Designing a Minibinder Against a Putative Quinol Monooxygenase

How can a small helical protein grip a surface that mixes oily side chains with exposed backbone and charged groups? Nonpolar patches need covering, but polar groups give up water when covered and need partners in return. This was the problem posed by a putative quinol monooxygenase from Maridesulfovibrio sp. All structures and binding effects described here were computed, and none was tested by experiment.

The target sequence was: MTARIKAKSGCVDELRARLEKSVGGCAGQEGLLIYYLHQDKDDPALFMVYGHFSSEASYRMHMDSELLRKTYDDIVGLVESLPEVKFWTMLEKTGV

The starting binder, 94 residues long, was: NEKEEEKEKRKKLLEKLWKQFKKLAEEVEEKEEKGEISEETLEMFRDLIHKIFKLNFEIAGLPADFSEEEKEEVDEELEEIEEMIDDLKEALKQ

Modelled complex:
């Protein structure tokens, strides 16, 4: 799963802080295999979260979590648009 | 093809609802600063945030061959969001 998130003008630093807190707060969550926050190299207002879950059930637990609800509450005023979300099938991996 | 068109149509409808919602979010912020908003209305606002963001992920997750049942579930959530937007508009008029 990837989610691309664009900050409103003037909101980059606050959005980054909120996303960093949200991603860091997911540490140790069962079935959350990868959850990485990225910032675009050219556009500092553009962020990308890469998420990989062990199962559909662990994904749904994350989506219904209190942490994610608080994240939505914190960021709704900071984003320019709804996150651009896409789902992927992992074909191959090396490394972590 | 028809399944991709149906998925894109629902994404666009949610984007339209998001734009309506953003206008209401500005009103909520103004009233909150003035202390002119009830806790009940704030709860309606927070529930709407969650539903919109969650449905955004659900639409993106629709498989290429999604069923009529999956389509109906998304359409029911879109209708509920429309109703909640209307309810929030009324609550903000007090």
């Amino acid at each position: 799963m990837t989610a691309r998130i664009k900050a409103k003008s003037g909101c980059v630093d606050e959005l980054r802080a909120r996303l960093e807190k949200s991603v860091g707060g997911c540490a140790g969550q069962e079935g959350l295999l990868i959850y990485y926050l990225h910032q675009d190299k050219d556009d500092p207002a553009l962020f990308m979260v890469y998420g990989h879950f062990s199962s559909e059930a662990s994904y749904r637990m994350h989506m219904d979590s209190e942490l994610l609800r608080k994240t939505y509450d914190d960021i709704v005023g900071l984003v320019e648009s709804l996150p651009e979300v896409k789902f992927w099938t992992m074909l191959e991996k090396t490394g972590v | 093809n028809e399944k991709e068109e149906e998925k894109e149509k629902r994404k666009k409808l949610l984007e339209k609802l998001w734009k309506q919602f953003k206008k209401l979010a500005e009103e909520v912020e103004e009233k909150e600063e003035k202390g002119e908003i009830s806790e009940e209305t704030l709860e309606m606002f927070r529930d709407l945030i969650h539903k919109i963001f969650k449905l955004n992920f659900e639409i993106a997750g629709l498989p290429a061959d999604f069923s009529e049942e999956e389509k109906e579930e998304v359409d029911e959530e879109l209708e509920e969001i429309e109703e909640m937007i209307d309810d929030l508009k009324e609550a903000l008029k007090q």

The site spanned the target's helical residues R69, Y72 and V76, a loop from V79 to P83, and the strand residue V85. The binder met it with its first two helices. A script chose replacements in the binder, and each candidate was built on and compared with the current lead, initially the starting design.

The first candidate, I49V, left predicted affinity about the same. Valine, one carbon smaller, touched the target's Y72 and V76 from helix 2 just as isoleucine had. A hydrogen bond from binder H50 to target R69 disappeared at no evident cost. The starting design remained the lead.

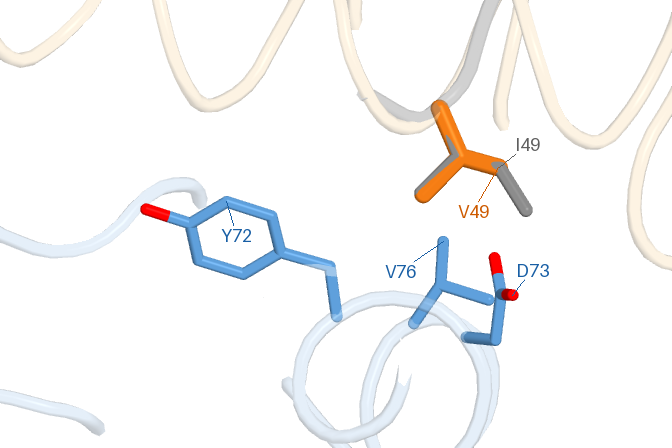
I49V beside target Y72, D73 and V76, with the old side chain gray, the new one orange and target residues blue. Dashes in these pictures mark polar contacts in a single prediction; some don't hold up in repeat predictions, and the text doesn't count them.

F53Y underperformed in silico and was dropped. In helix 2, phenylalanine had rested against the target's Y72, V76 and P83. Tyrosine kept Y72 and P83 but exchanged V76 for L82. Its hydroxyl had no apparent hydrogen-bond partner, suggesting that a polar tip suited this oily spot poorly.

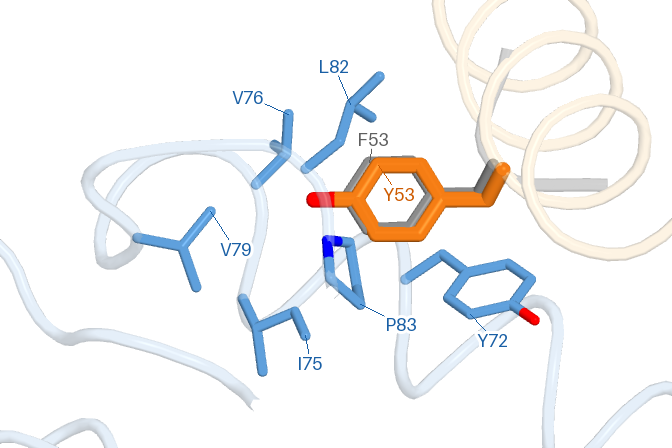
F53Y among target Y72, V76, L82 and P83.

W18F was superior by the score and became the current lead. From helix 1, both rings reached the target's V76, V79, S81 and L82. Binder E15, however, now touched target S81 and hydrogen-bonded to the L82 backbone, while binder F57 gained target Y72. The smaller ring may have let the surfaces settle together more comfortably.

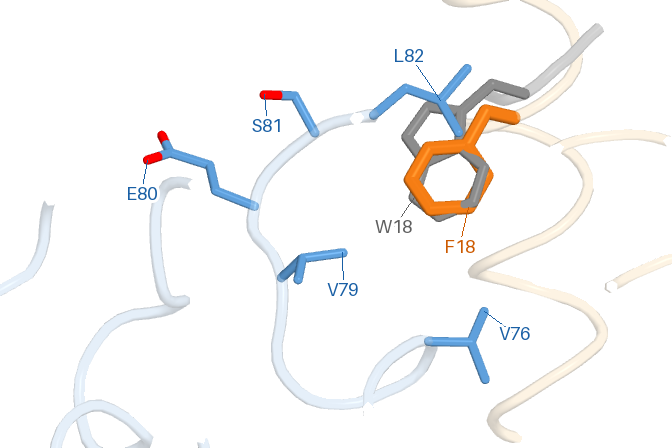
W18F beside target V76, V79, S81 and L82.

With F21H and N56Y together, predicted affinity decreased sharply, and the pair was discarded. Binder F21 had covered target V76, while binder N56 had touched target L82 and hydrogen-bonded to the P83 backbone. The candidate could not be placed reliably on the target, so its contacts were unknown. A more polar ring at 21 or a bulky one at 56 could have been responsible.

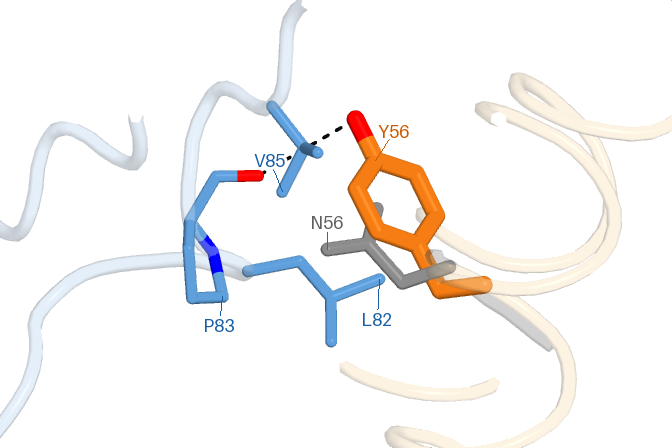
N56Y near target L82, P83 and V85.

I49V, tried on the W18F lead, again scored about level and was not kept. Both side chains met the target's Y72 and V76, so isoleucine's extra carbon seemed to add little.

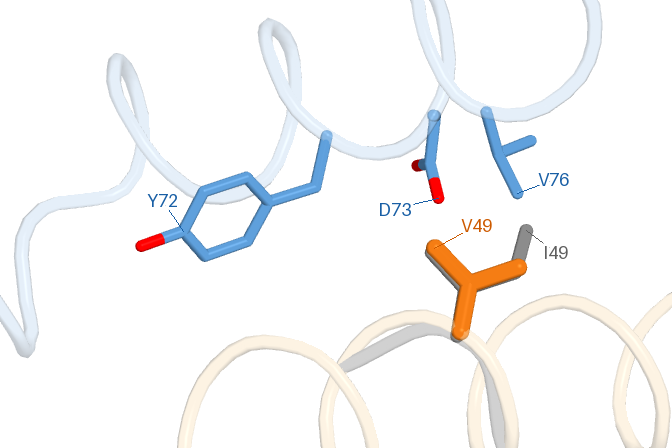
I49V alongside target Y72, D73 and V76.

H50F with E83K outperformed the current lead in silico, and both were carried forward. Binder H50 had by then only leaned on target R69. Phenylalanine kept that contact and added target Y72, although binder F57 lost its own hold on Y72. An aromatic face can lie well against both arginine and tyrosine. Binder position 83, in helix 3, had no lasting target contact before or after, making H50F the likelier contributor, though it was not tested alone.

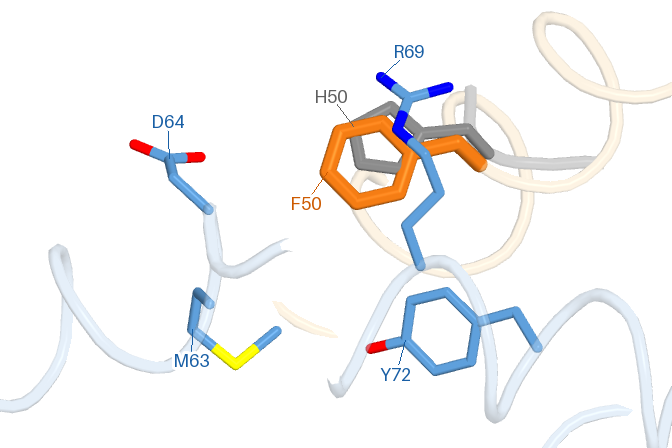
H50F near target M63, D64, R69 and Y72.

G61A produced no appreciable change in the score. In helix 2, glycine had only grazed the target's F87, and alanine's methyl group made fuller contact. That small addition was apparently insufficient, and glycine stayed.

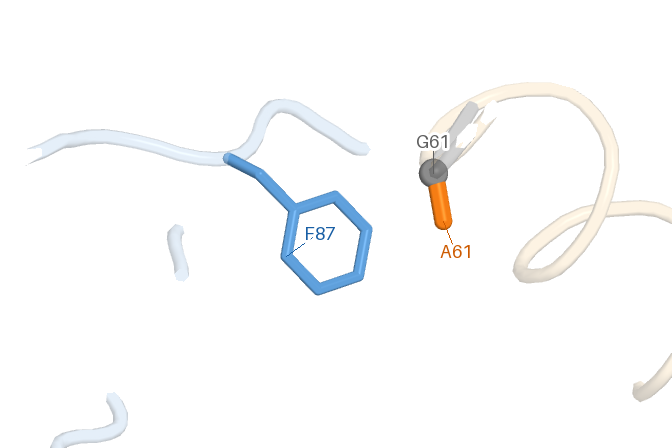
G61A next to target F87.

M44Q was likewise neutral in silico and was set aside. Neither methionine nor the more polar glutamine engaged the target consistently from this helix 2 position.

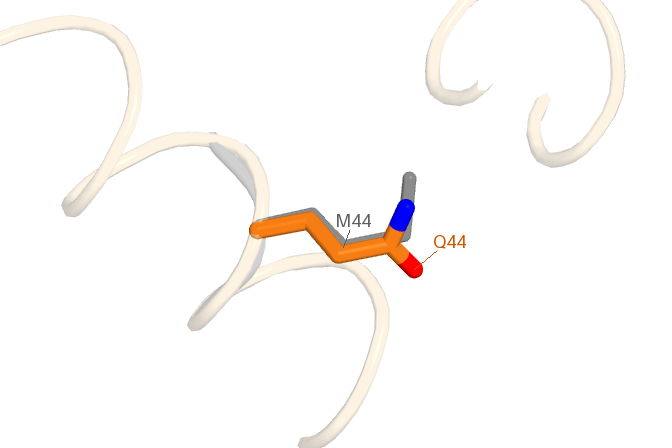
M44Q, with no target residue near enough to show.

E29Q with I52L roughly matched the current lead by the score, and neither was retained. Position 29, in helix 1, had no regular target contact in either form. In helix 2, I52 had pressed against the target's L82, whereas leucine only brushed it. Binder K22 also lost a hydrogen bond to the target's V79 backbone. The contacts did not explain why these losses went unpenalized.

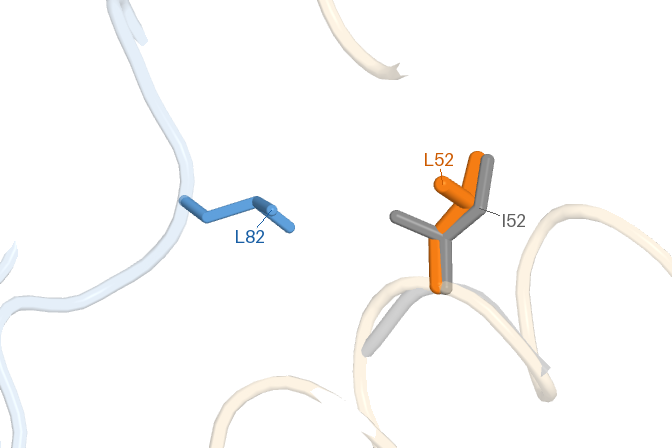
I52L next to target L82.

For K22Q with A25L, predicted affinity increased, and this candidate became the current lead. Both positions lay in helix 1. Lysine had hydrogen-bonded to the target backbone at V79 and E80, while glutamine did so at V76 and V79. Alanine had made no sustained contact, but leucine reached target V76, and binder I49 gained target D73. The pair plausibly combined fuller coverage of the valine with a neutral partner for nearby backbone, but their contributions could not be separated.

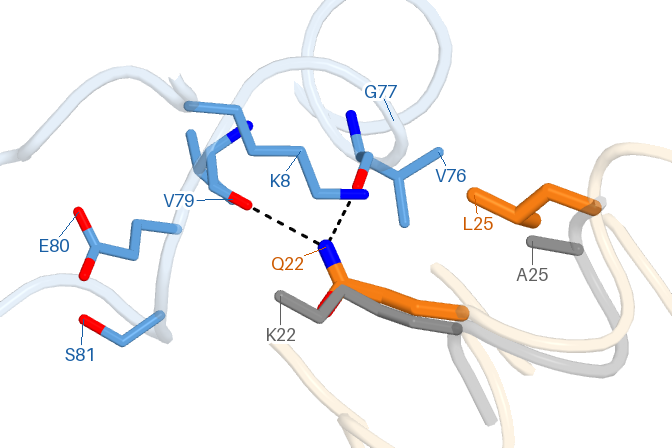
K22Q and A25L near target V76, G77, V79 and E80.

K9Q left the score essentially where it was and was not adopted. It removed a positive charge early in helix 1, where neither side chain held on to the target.

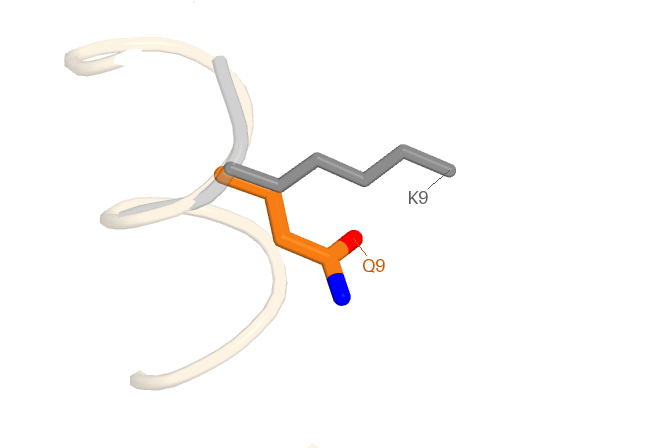
K9Q, with no target residue within drawing range.

F21L with F57M performed about as well in silico as the current lead, which stayed in place. Leucine at 21 only skimmed target V76, where phenylalanine had made firm contact, and binder I49 lost target D73. In helix 2, methionine at 57 preserved the ring's contacts with the target's M1, M63 and V85 and added Y59. A flexible nonpolar chain seemed acceptable there, although a gain might have masked a loss.

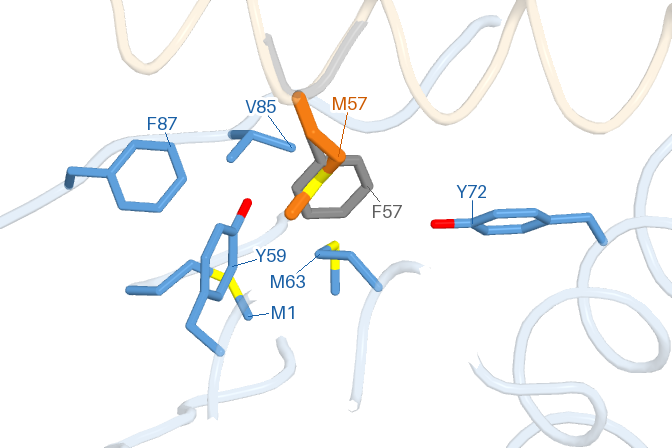
F57M among target M1, Y59, M63 and V85.

I49F with F50E was far inferior by the score and was rejected. The larger residue at 49 kept the target's Y72 and V76 but lost D73. Glutamate at 50 still touched target Y72 and formed a salt bridge with R69 in place of the ring's packing. Meanwhile, binder F53 lost target V76. Crowding at 49 or the cost of stripping water from a charge at 50 may have outweighed the new salt bridge.

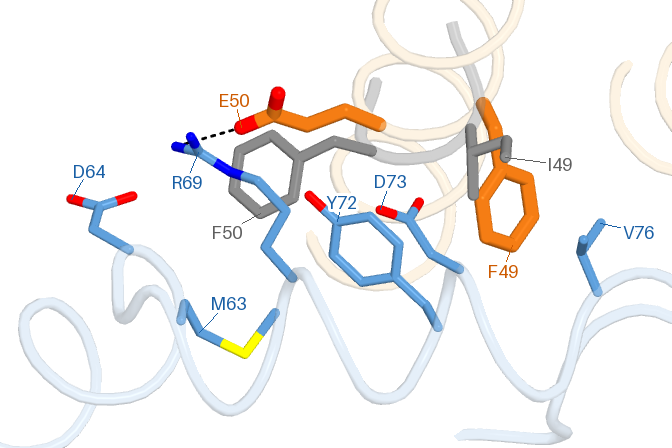
I49F and F50E near target R69, Y72, D73 and V76.

G61A returned on the newer lead, and predicted affinity again hardly moved. Alanine once more improved on glycine's glancing contact with target F87, but it was not carried forward.

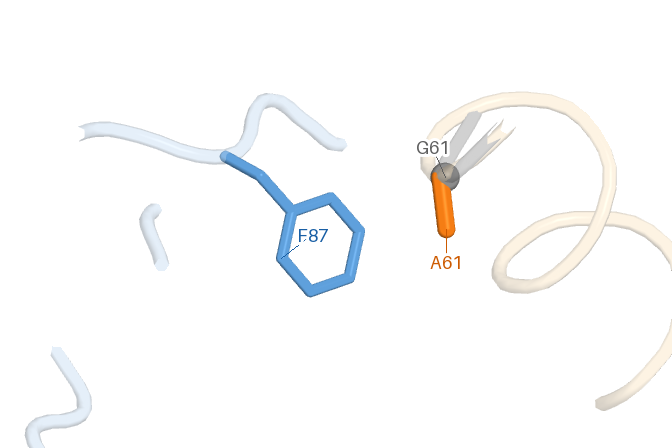
G61A facing target F87.

L14M with F57E underperformed in silico, so the current lead stood. In helix 1, methionine touched the target's L82 as leucine had. Glutamate at 57 kept target M63 and V85, lost M1, and hydrogen-bonded to Y59 and Y72. Those bonds probably did not repay placing a charge among nonpolar groups, a reading consistent with the earlier tolerance of methionine at 57. A cost from L14M could not be excluded.

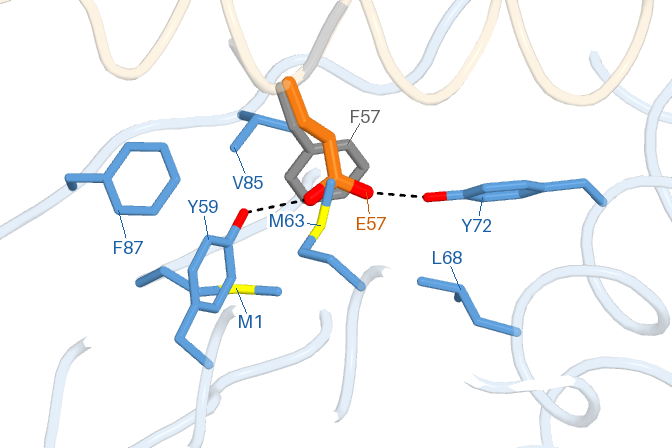
F57E among target M1, Y59, M63, Y72 and V85.

F50W with K54R was about even by the score and was passed over. Tryptophan kept phenylalanine's contacts with the target's R69 and Y72 and extended to D64. One turn along helix 2, arginine preserved lysine's salt bridge to target D64 but came close to the similarly charged target R60. Broader packing and repulsion may have cancelled, or both may have mattered little.

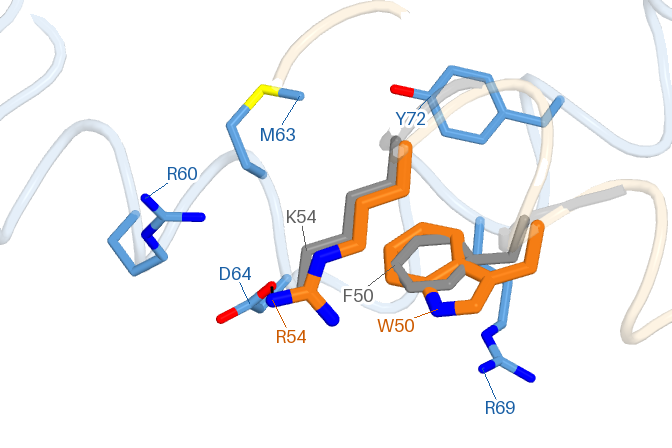
F50W and K54R near target R60, D64, R69 and Y72.

With K19V and F53M, predicted affinity decreased, and neither was kept. In helix 1, lysine had hydrogen-bonded to the target's E80 backbone, which a valine side chain could not do. Binder F53 by now touched the target's Y72, I75, V76, L82 and P83, and methionine gave up I75 and P83. Together with the tyrosine result, this suggested a preference for a broad, wholly nonpolar ring, though the lost hydrogen bond could also have contributed.

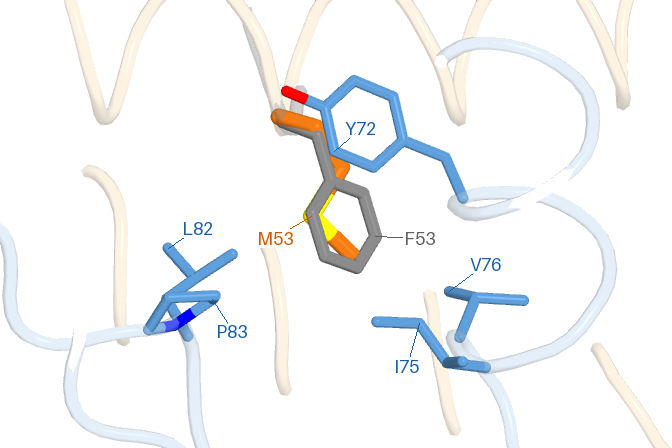
F53M among target Y72, I75, V76, L82 and P83.

F18L with D47P was inferior by the score and was abandoned. Leucine kept the target's S81 and L82 but lost V76 and V79, and binder L25 also slipped off V76. Proline removed aspartate's salt bridge to target R69 and, lacking a backbone NH, may have disturbed helix 2. Either replacement could have accounted for the decline.

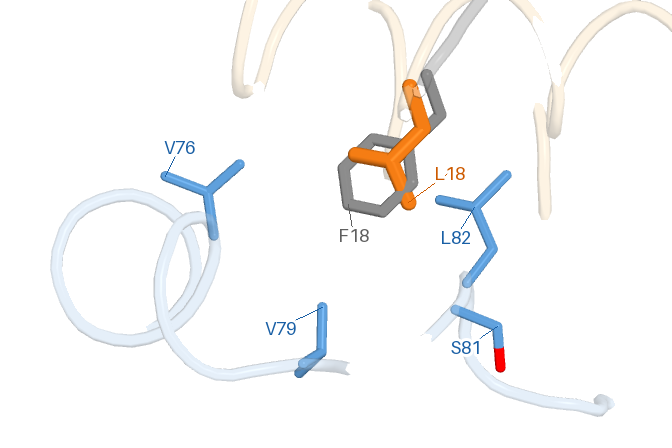
F18L beside target V76, V79, S81 and L82.

E15D with G61A made little difference in silico and was not taken up. Binder E15 had touched target S81 and hydrogen-bonded to the L82 backbone. The shorter aspartate lost both contacts and sat near the target's negatively charged E84, while alanine again met target F87. Since G61A alone had been neutral, E15 seemed less important than its contacts implied.

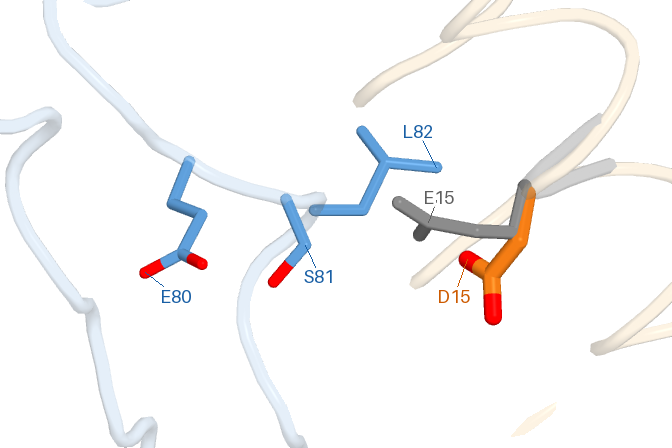
E15D near target E80, S81 and L82.

The best design overall therefore carried W18F, K22Q, A25L, H50F and E83K. It was far superior to the start by the score, and its interface was predicted with confidence.

Its sequence was: NEKEEEKEKRKKLLEKLFKQFQKLLEEVEEKEEKGEISEETLEMFRDLIFKIFKLNFEIAGLPADFSEEEKEEVDEELEEIEKMIDDLKEALKQ

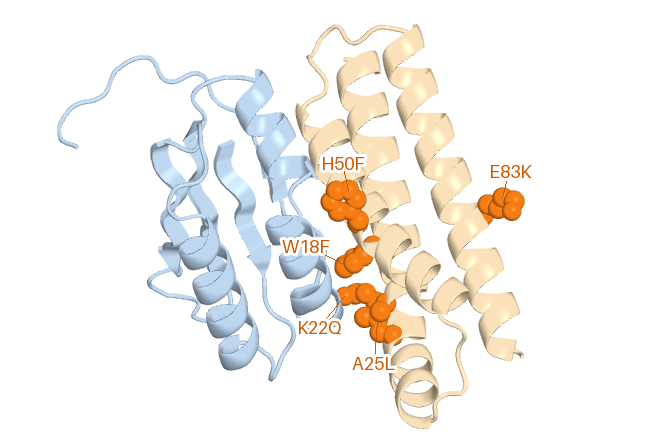
The final complex, with the target pale blue, the binder pale orange and side chains that differ from the start as orange spheres.

What, then, did this target want? The predictions favored a nonpolar core over the target's Y72, V76 and L82. The clearest preferences in the binder were phenylalanine over tryptophan at 18 and over tyrosine at 53. Paired replacements supported an aromatic ring at 50, leucine at 25, and phenylalanine or methionine at 57. Position 49 accepted isoleucine or valine, and binder L14, F21, I52 and A60 completed the packing.

Around that core, the favored design offered E15, K19, Q22 and N56 to the target's backbone, and paired binder D47 and K54 with target R69 and D64, although none of these was shown to be essential. The predictions argued against a hydroxyl at 53 and, less certainly because the replacements came in pairs, against negative charge at 50 or 57, smaller side chains at 18 or 53, bulky rings at 49 or 56, histidine at 21 and proline at 47. Overall, they favored well-fitted nonpolar side chains at the center, with polar partners around the rim.